Tuning a nanobody against a DUF6894 protein

A loop histidine sits among the helical residues of this binding site, with two alanines, a leucine and an aspartate nearby. It belongs to our target, a DUF6894 domain-containing protein from Pseudomonadota, and the binder is a 126-residue nanobody. Every structure and binding effect here is computed, with nothing measured at the bench.

Target sequence: MPRYFFHTQIGEDVISDPTGIELRDPDAAWEAARETIRAALRHPQDQARLMTACLVVADADGEVVLEFPFSEAVALPADGTPTRH

Starting nanobody: QVQLVESGGGLVQPGGSLRLSCAASGSISSIYAVGWYRQAPGKQRELVAHIIGEDLTRYADSVKGRFTISRDNAKNTVYLQMNSLKPEDTAVYYCNEVSLQQLLGGLAGRPDGGSWGQGTQVTVSS

The predicted pose of the binder on its target:
């Protein structure tokens, strides 16, 4: 399985993911990014700061395979299911 | 808010198995990311596994392939199934919400201070 690394850009800082996670394909990486962002946004003390952040997903070669703004994870509806936000 | 209580520890021989339970006082689904941590004598507390939502899991390299974290919302519990136990796994095990730093940095970093339960002792000895 490919390994994907989930780095967070927040302001001038980058929180690096040194371990990564093995996922089937880029679609699974997209879903993992979404779930990670939703979990992070449940920390209420950080919500305003995190809404300007972006999750940058890279493969094992260091190539960026997707960029996921935290604000987009809140706005996106579930597949075929209405959003509750 | 929601209290988490650990149980299921014990004394086991190398190669043995244990299942730890993390029971919530409220709905466990209100804590989106739950982690199992351990602290051996003289060492800092470290995250060994976490689960985000229903099934997005990560494991420390030292336990990968041997430990399995799972969530059962109907039973209001998060489990840690520990197989092929080694003496190096001897520690007090705790469950808690995953800190933001550990959530975004994978398993890197140290857990924040905060509210911790009493934990459950796991001892792996001949």
């Amino acid at each position: 399985m490919p390994r994907y690394f989930f780095h967070t850009q927040i302001g001038e800082d980058v929180i690096s993911d040194p371990t990564g996670i093995e996922l089937r394909d880029p679609d699974a990486a997209w879903e993992a990014a979404r779930e990670t962002i939703r979990a992070a946004l449940r920390h209420p003390q950080d919500q305003a700061r995190l809404m300007t952040a972006c999750l940058v997903v890279a493969d094992a070669d260091g190539e960026v395979v997707l960029e996921f703004p935290f604000s987009e994870a809140v706005a996106l509806p579930a597949d075929g299911t209405p959003t509750r936000h | 808010q929601v209290q988490l209580v650990e149980s299921g520890g014990g004394l086991v021989q190398p190669g043995g198995s244990l299942r730890l339970s993390c029971a919530a006082s409220g709905s466990i689904s209100s804590i989106y990311a739950v982690g199992w941590y351990r602290q051996a004598p003289g060492k800092q507390r470290e995250l060994v596994a976490h689960i985000i939502g229903e099934d997005l899991t990560r494991y420390a390299d030292s336990v990968k392939g041997r430990f399995t974290i799972s969530r059962d919302n109907a039973k209001n519990t998060v489990y840690l199934q520990m197989n092929s136990l080694k003496p190096e796994d001897t520690a007090v095990y705790y469950c808690n919400e995953v800190s933001l730093q550990q959530l975004l940095g994978g398993l890197a970093g140290r857990p924040d201070g905060g509210s911790w339960g009493q934990g459950t002792q796991v001892t792996v000895s001949s």

Numbering runs sequentially along each chain, without an antibody scheme. Each candidate mutates the parent sequence, meaning the best nanobody so far.

Candidate 1. Q: Suppose we swap in Y32K. Is that an upgrade for binding? A: No, a predicted downgrade. In CDR1, Y32 hydrogen-bonds to target E35 and lies against R38, A39 and R42. Lysine trades that ring for a positive charge near two arginines, which may be costly in this parent. The variant has no reliable pose, so its contacts are unknown.

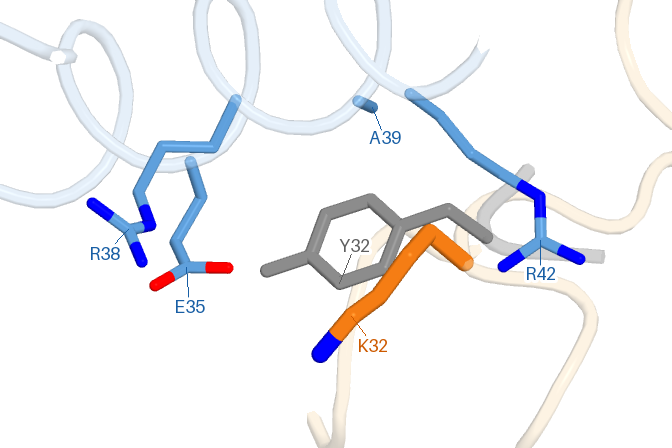
Y32K beside target E35, R38, A39 and R42, with the old side chain gray, the new one orange and target residues blue. These views use one predicted model apiece and draw its polar contacts as dashes; the description keeps to bonds found in a majority of the models.

Candidate 2. Q: Is the L100D variant predicted to be the better binder? A: No, predicted far worse. In CDR3, L100 nestles against target A40, H43, D46 and L50. Aspartate probably sacrifices hydrophobic packing while repelling D46, though no dependable pose confirms this.

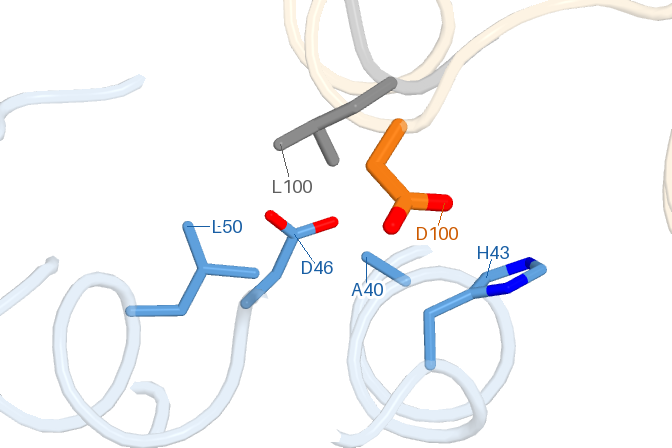
L100D beside target A40, H43, D46 and L50.

Candidate 3. Q: Does Y32R/E97Y/A108F leave affinity intact? A: No, predicted affinity drops sharply. Arginine brings positive charge toward target R38 and R42. In CDR3, bulky rings replace E97, which grazes target H43, and A108, which rests on target P18. Repulsion or crowding could be responsible, but the new geometry is uncertain.

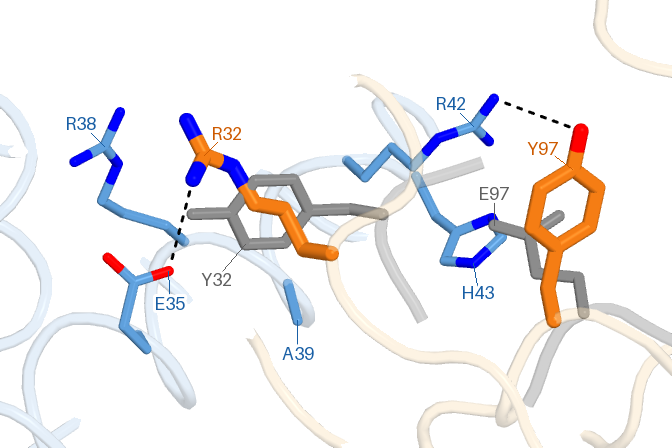
Y32R/E97Y beside target E35, R38, R42 and H43.

Candidate 4. Q: What consequence does T57W/E97L/L100H have for binding? A: Modelled binding becomes much weaker. Binder T57, in CDR2, and E97 only brush target I21 and H43, respectively. L100 has more packing to lose, and polar histidine may replace it poorly, although the mutations are not separated and no trustworthy pose emerges.

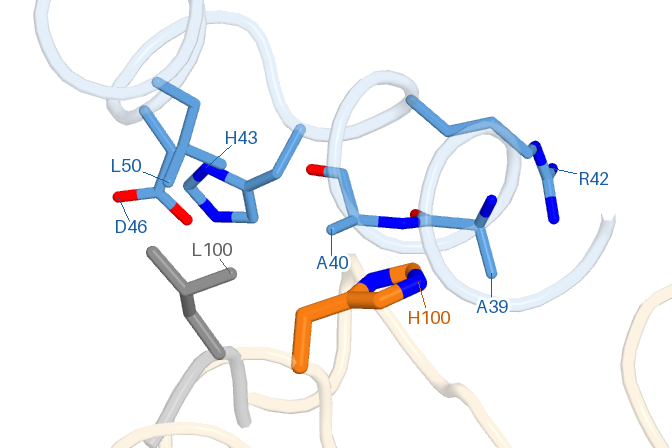
L100H beside target A40, H43, D46 and L50.

Candidate 5. Q: Would swapping in Y32F/L104G/A108E be an upgrade? A: No, a large predicted downgrade. Phenylalanine lacks the hydroxyl for bonding to target E35, glycine removes the CDR3 side chain lying on target T8 and I15, and glutamate puts charge near target P18. Any of these could explain why the complex cannot be placed reliably.

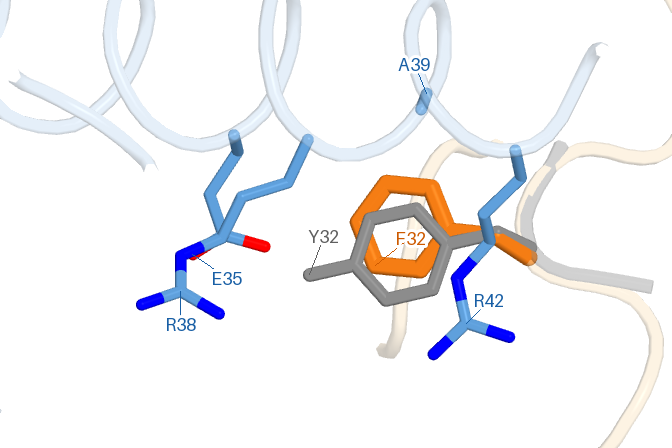
Y32F overlaid on the parent pose, beside target E35, R38, A39 and R42.

Candidate 6. Q: Is S29Y/S30W/L103F predicted to bind better? A: No, far worse. The CDR1 serines skim target R42, while L103 in CDR3 covers target A39 and A40. Three aromatic rings may be too bulky here, though their positions remain unresolved.

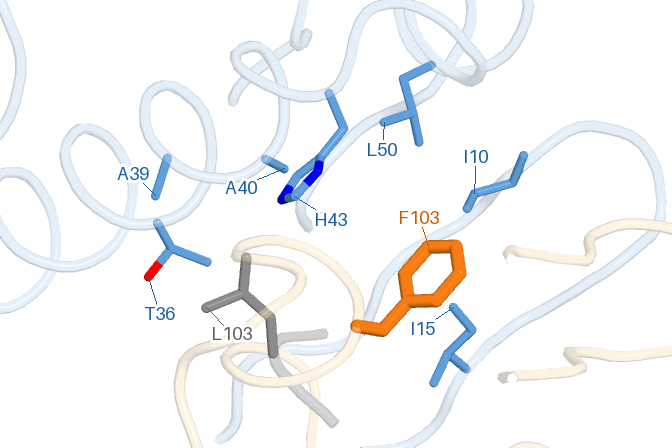
L103F beside target T36, A39, A40 and H43.

Candidate 7. Q: Does Y32F/L100M/G105R preserve affinity? A: No, computed affinity falls steeply. The hydroxyl facing target E35 disappears again, and flexible methionine replaces the leucine against target H43 and L50. Binder G105 lies just off the target stretch from I15 to P18, where arginine may not fit. No clear pose distinguishes these possibilities.

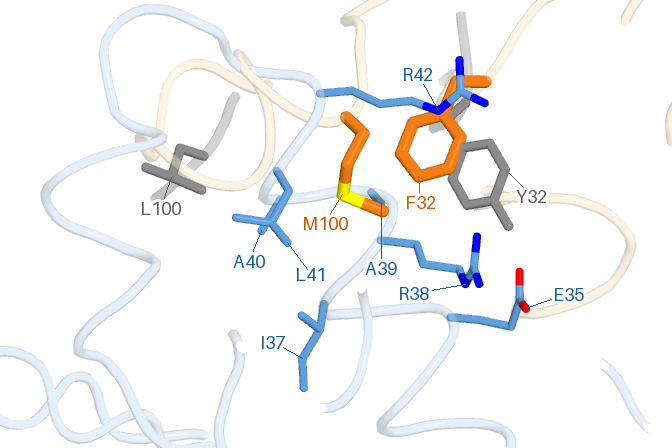
Y32F/L100M overlaid on the parent pose, beside target E35, A39, A40 and R42.

Candidate 8. Q: What does D112E do to binding? A: Very little; predicted binding is about the same. Neither acid at this CDR3 position keeps steady contact with the target, and the charge is conserved. Binder L104 loses its contact with target T8 at no apparent cost. The parent sequence keeps D112.

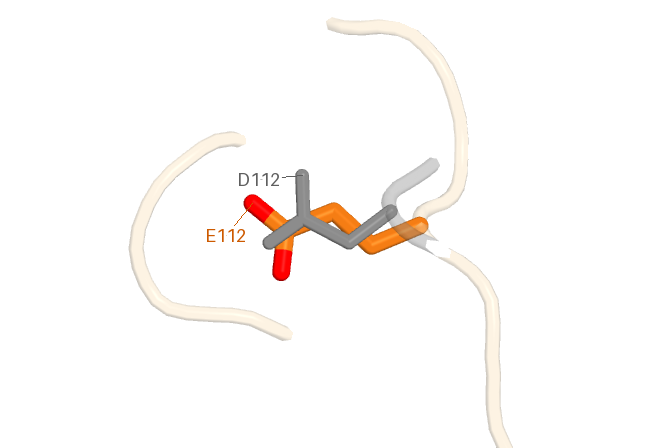
D112E, with no target residue close enough to draw.

Candidate 9. Q: Suppose we introduce L56K/S99R/G106A. Is that an upgrade? A: No, a major predicted downgrade. In CDR2, L56 leans on target A32, a nonpolar partner that probably suits lysine poorly. In CDR3, S99 lightly meets target H43, and G106 skirts target D17 and T19. Both grow larger, but the model cannot settle where they go.

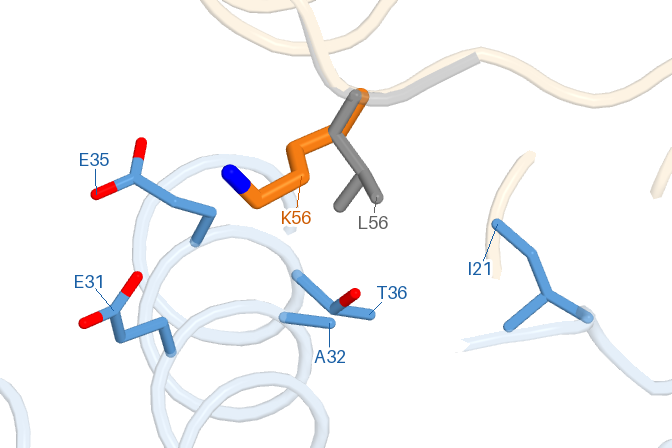
L56K overlaid on the parent pose, beside target I21, A32 and E35.

Candidate 10. Q: Is V98N/L104S/G105M expected to be the better binder? A: No, it is expected to be much worse. Small, polar serine seems a poor substitute for leucine against target T8 and I15. Binder V98 and G105 make only glancing contacts, yet changing them could reshape CDR3. Without a credible pose, the cause stays open.

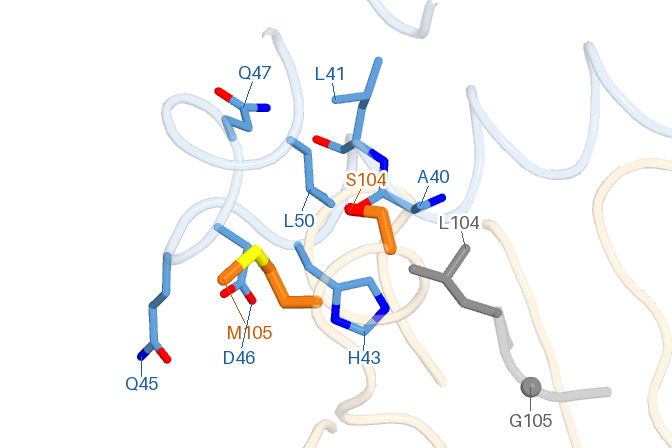
L104S/G105M overlaid on the parent pose, beside target A40, H43, D46 and L50.

Candidate 11. Q: Does L100V/L103I/G113P leave affinity unchanged? A: No, predicted affinity actually increases. V100 keeps target H43 and D46 but gives up A40 and L50, while I103 still covers A39 and A40. Binder L104 gains target A40 and F70, binder R58 gains target T19, and binder I52 loses target E35. Like the glycine before it, P113 has no lasting target contact. The beta-branched side chains may let CDR3 seat better, or proline may stiffen it. All three mutations enter the parent sequence.

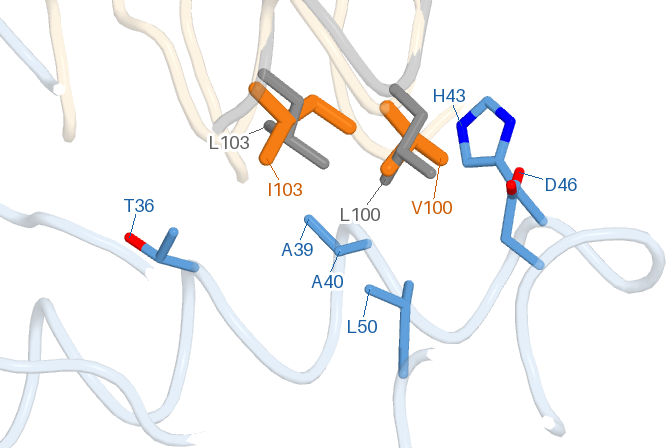
L100V/L103I beside target A39, A40, H43 and D46.

Candidate 12. Q: What consequence does D112P have for binding? A: Predicted binding becomes stronger. The contacts do not explain it: position 112 has no steady partner before or after, binder V100 loses target D46, and binder A108 loses target P18. Perhaps consecutive prolines hold CDR3 in a useful shape. D112P is carried forward.

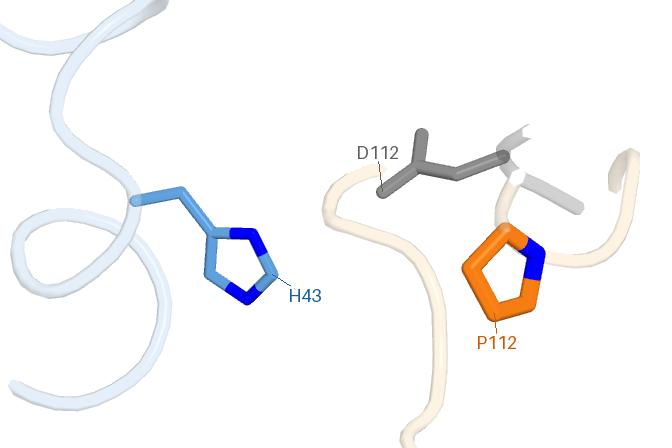
D112P shown with target H43.

Candidate 13. Q: Would Y32F/R58M/L107F be an upgrade? A: No, a steep predicted downgrade. In CDR2, R58 forms a salt bridge with target D17 and lies along T19 and I21. Methionine cannot supply that charge. Position 32 also loses its hydroxyl, and a ring replaces binder L107 against target T19. Lost polar bonds are a plausible cause, but the resulting pose is unreliable.

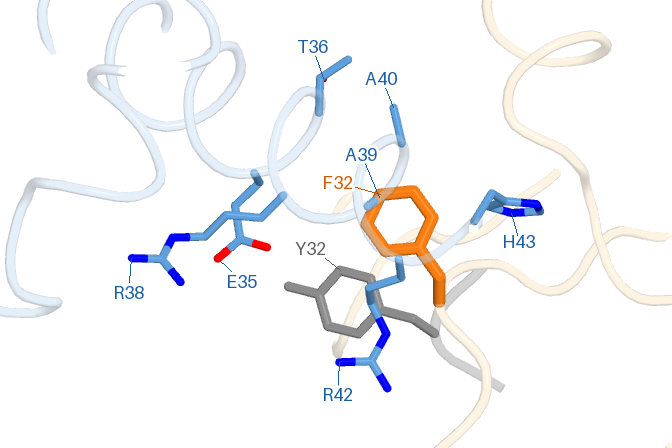
Y32F overlaid on the parent pose, beside target E35, A39 and R42.

Candidate 14. Q: Is S29Q/L56E/L104M predicted to be the better binder? A: No, predicted far worse. Binder S29 hardly reaches target R42, but L56 now touches target I21 and A32, and L104 sits among target T8, I15, A40 and F70. Charged glutamate and unbranched methionine may match these largely nonpolar surfaces less well than leucine. No convincing arrangement is found.

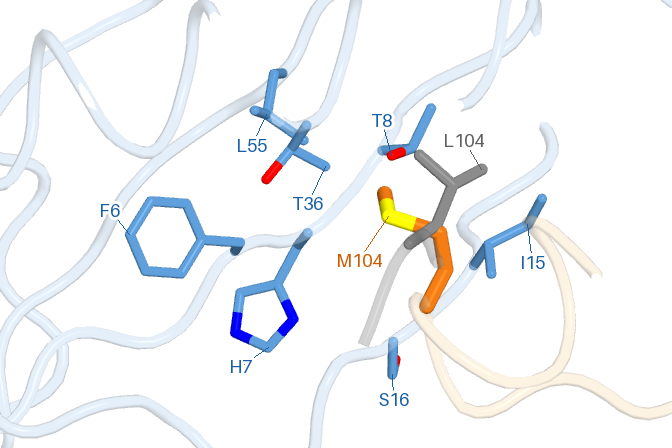
L104M overlaid on the parent pose, beside target F6, T8 and I15.

Candidate 15. Q: Does Y32K/V98P/S99T leave affinity where it is? A: No, computed affinity rises. K32 keeps contact with target R42 but loses A39 and the E35 hydrogen bond. P98 grazes target H43 as valine does, and position 99 still lacks a steady partner. Meanwhile, binder V100 regains target D46 and L50, and binder R58 adds packing against target D17. Y32K alone hurts the starting design, so the altered CDR3 may be compensating for it or changing its surroundings. All three mutations join the parent sequence.

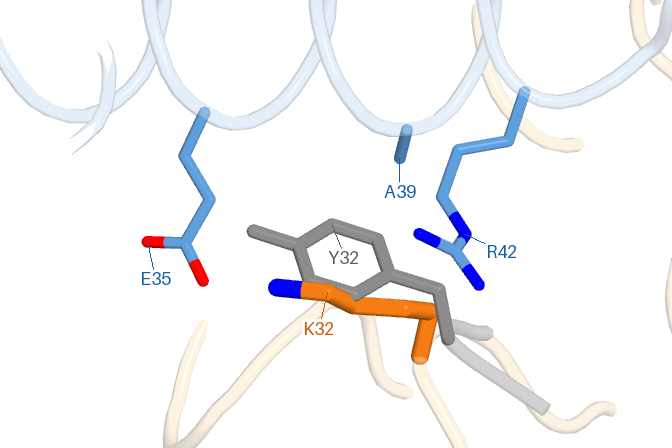
Y32K beside target E35, A39 and R42.

Candidate 16. Q: How does I52K/G53S/L56A affect binding? A: Modelled binding becomes far weaker. In CDR2, I52 brushes target E35, T36 and A39, G53 brushes E35, and L56 presses on A32 and E35. Alanine probably surrenders that packing, while lysine and serine may disturb the loop. The new contacts cannot be assigned with confidence.

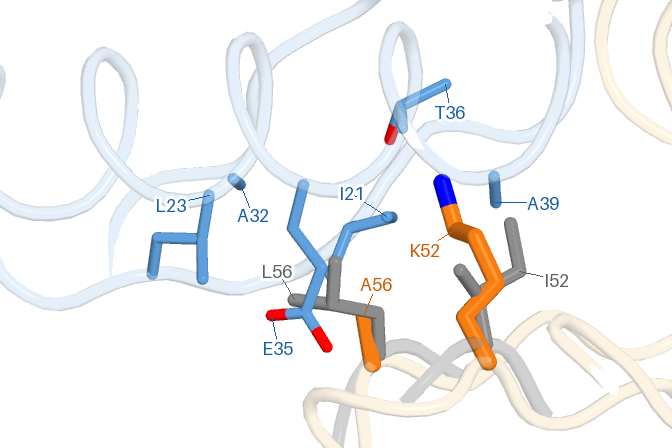
I52K/L56A overlaid on the parent pose, beside target A32, E35, T36 and A39.

The best design overall is candidate 15, carrying Y32K/V98P/S99T/L100V/L103I/D112P/G113P. It is predicted to bind far better than the starting nanobody, with a confidently modelled interface.

Final nanobody: QVQLVESGGGLVQPGGSLRLSCAASGSISSIKAVGWYRQAPGKQRELVAHIIGEDLTRYADSVKGRFTISRDNAKNTVYLQMNSLKPEDTAVYYCNEPTVQQILGGLAGRPPPGSWGQGTQVTVSS

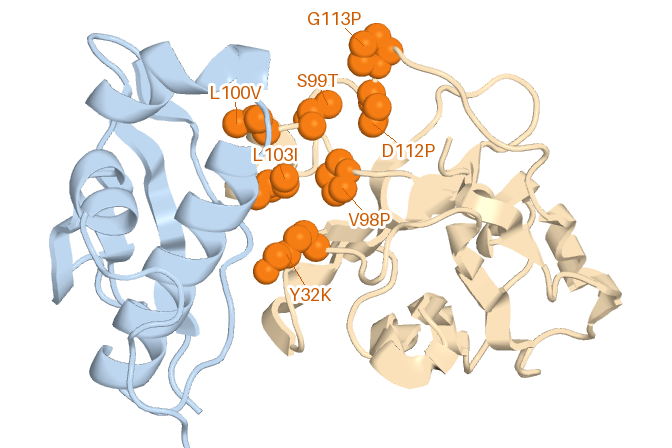
The final complex, with the target pale blue, the binder pale orange and side chains that differ from the start as orange spheres.

For this target, the predictions favor branched, aliphatic side chains in CDR3: V100 against target H43, D46 and L50, I103 over target A39 and A40, and L104 among target T8, I15, A40 and F70. Binder Q101 adds a contact with target I15. In CDR2, they favor keeping hydrophobic L56 by target A32 and positive R58 paired with target D17, though neither is tested alone. Proline helps at binder position 112 and accompanies gains at 98 and 113, while lysine's suitability at 32 depends on the rest of the sequence.

The clearest thing to avoid is aspartate at binder position 100. More tentatively, because the evidence comes from combined mutations, the predictions disfavor shrinking L56 or L104, putting charge at 56, removing it at 58, and adding bulk at 103 or 105.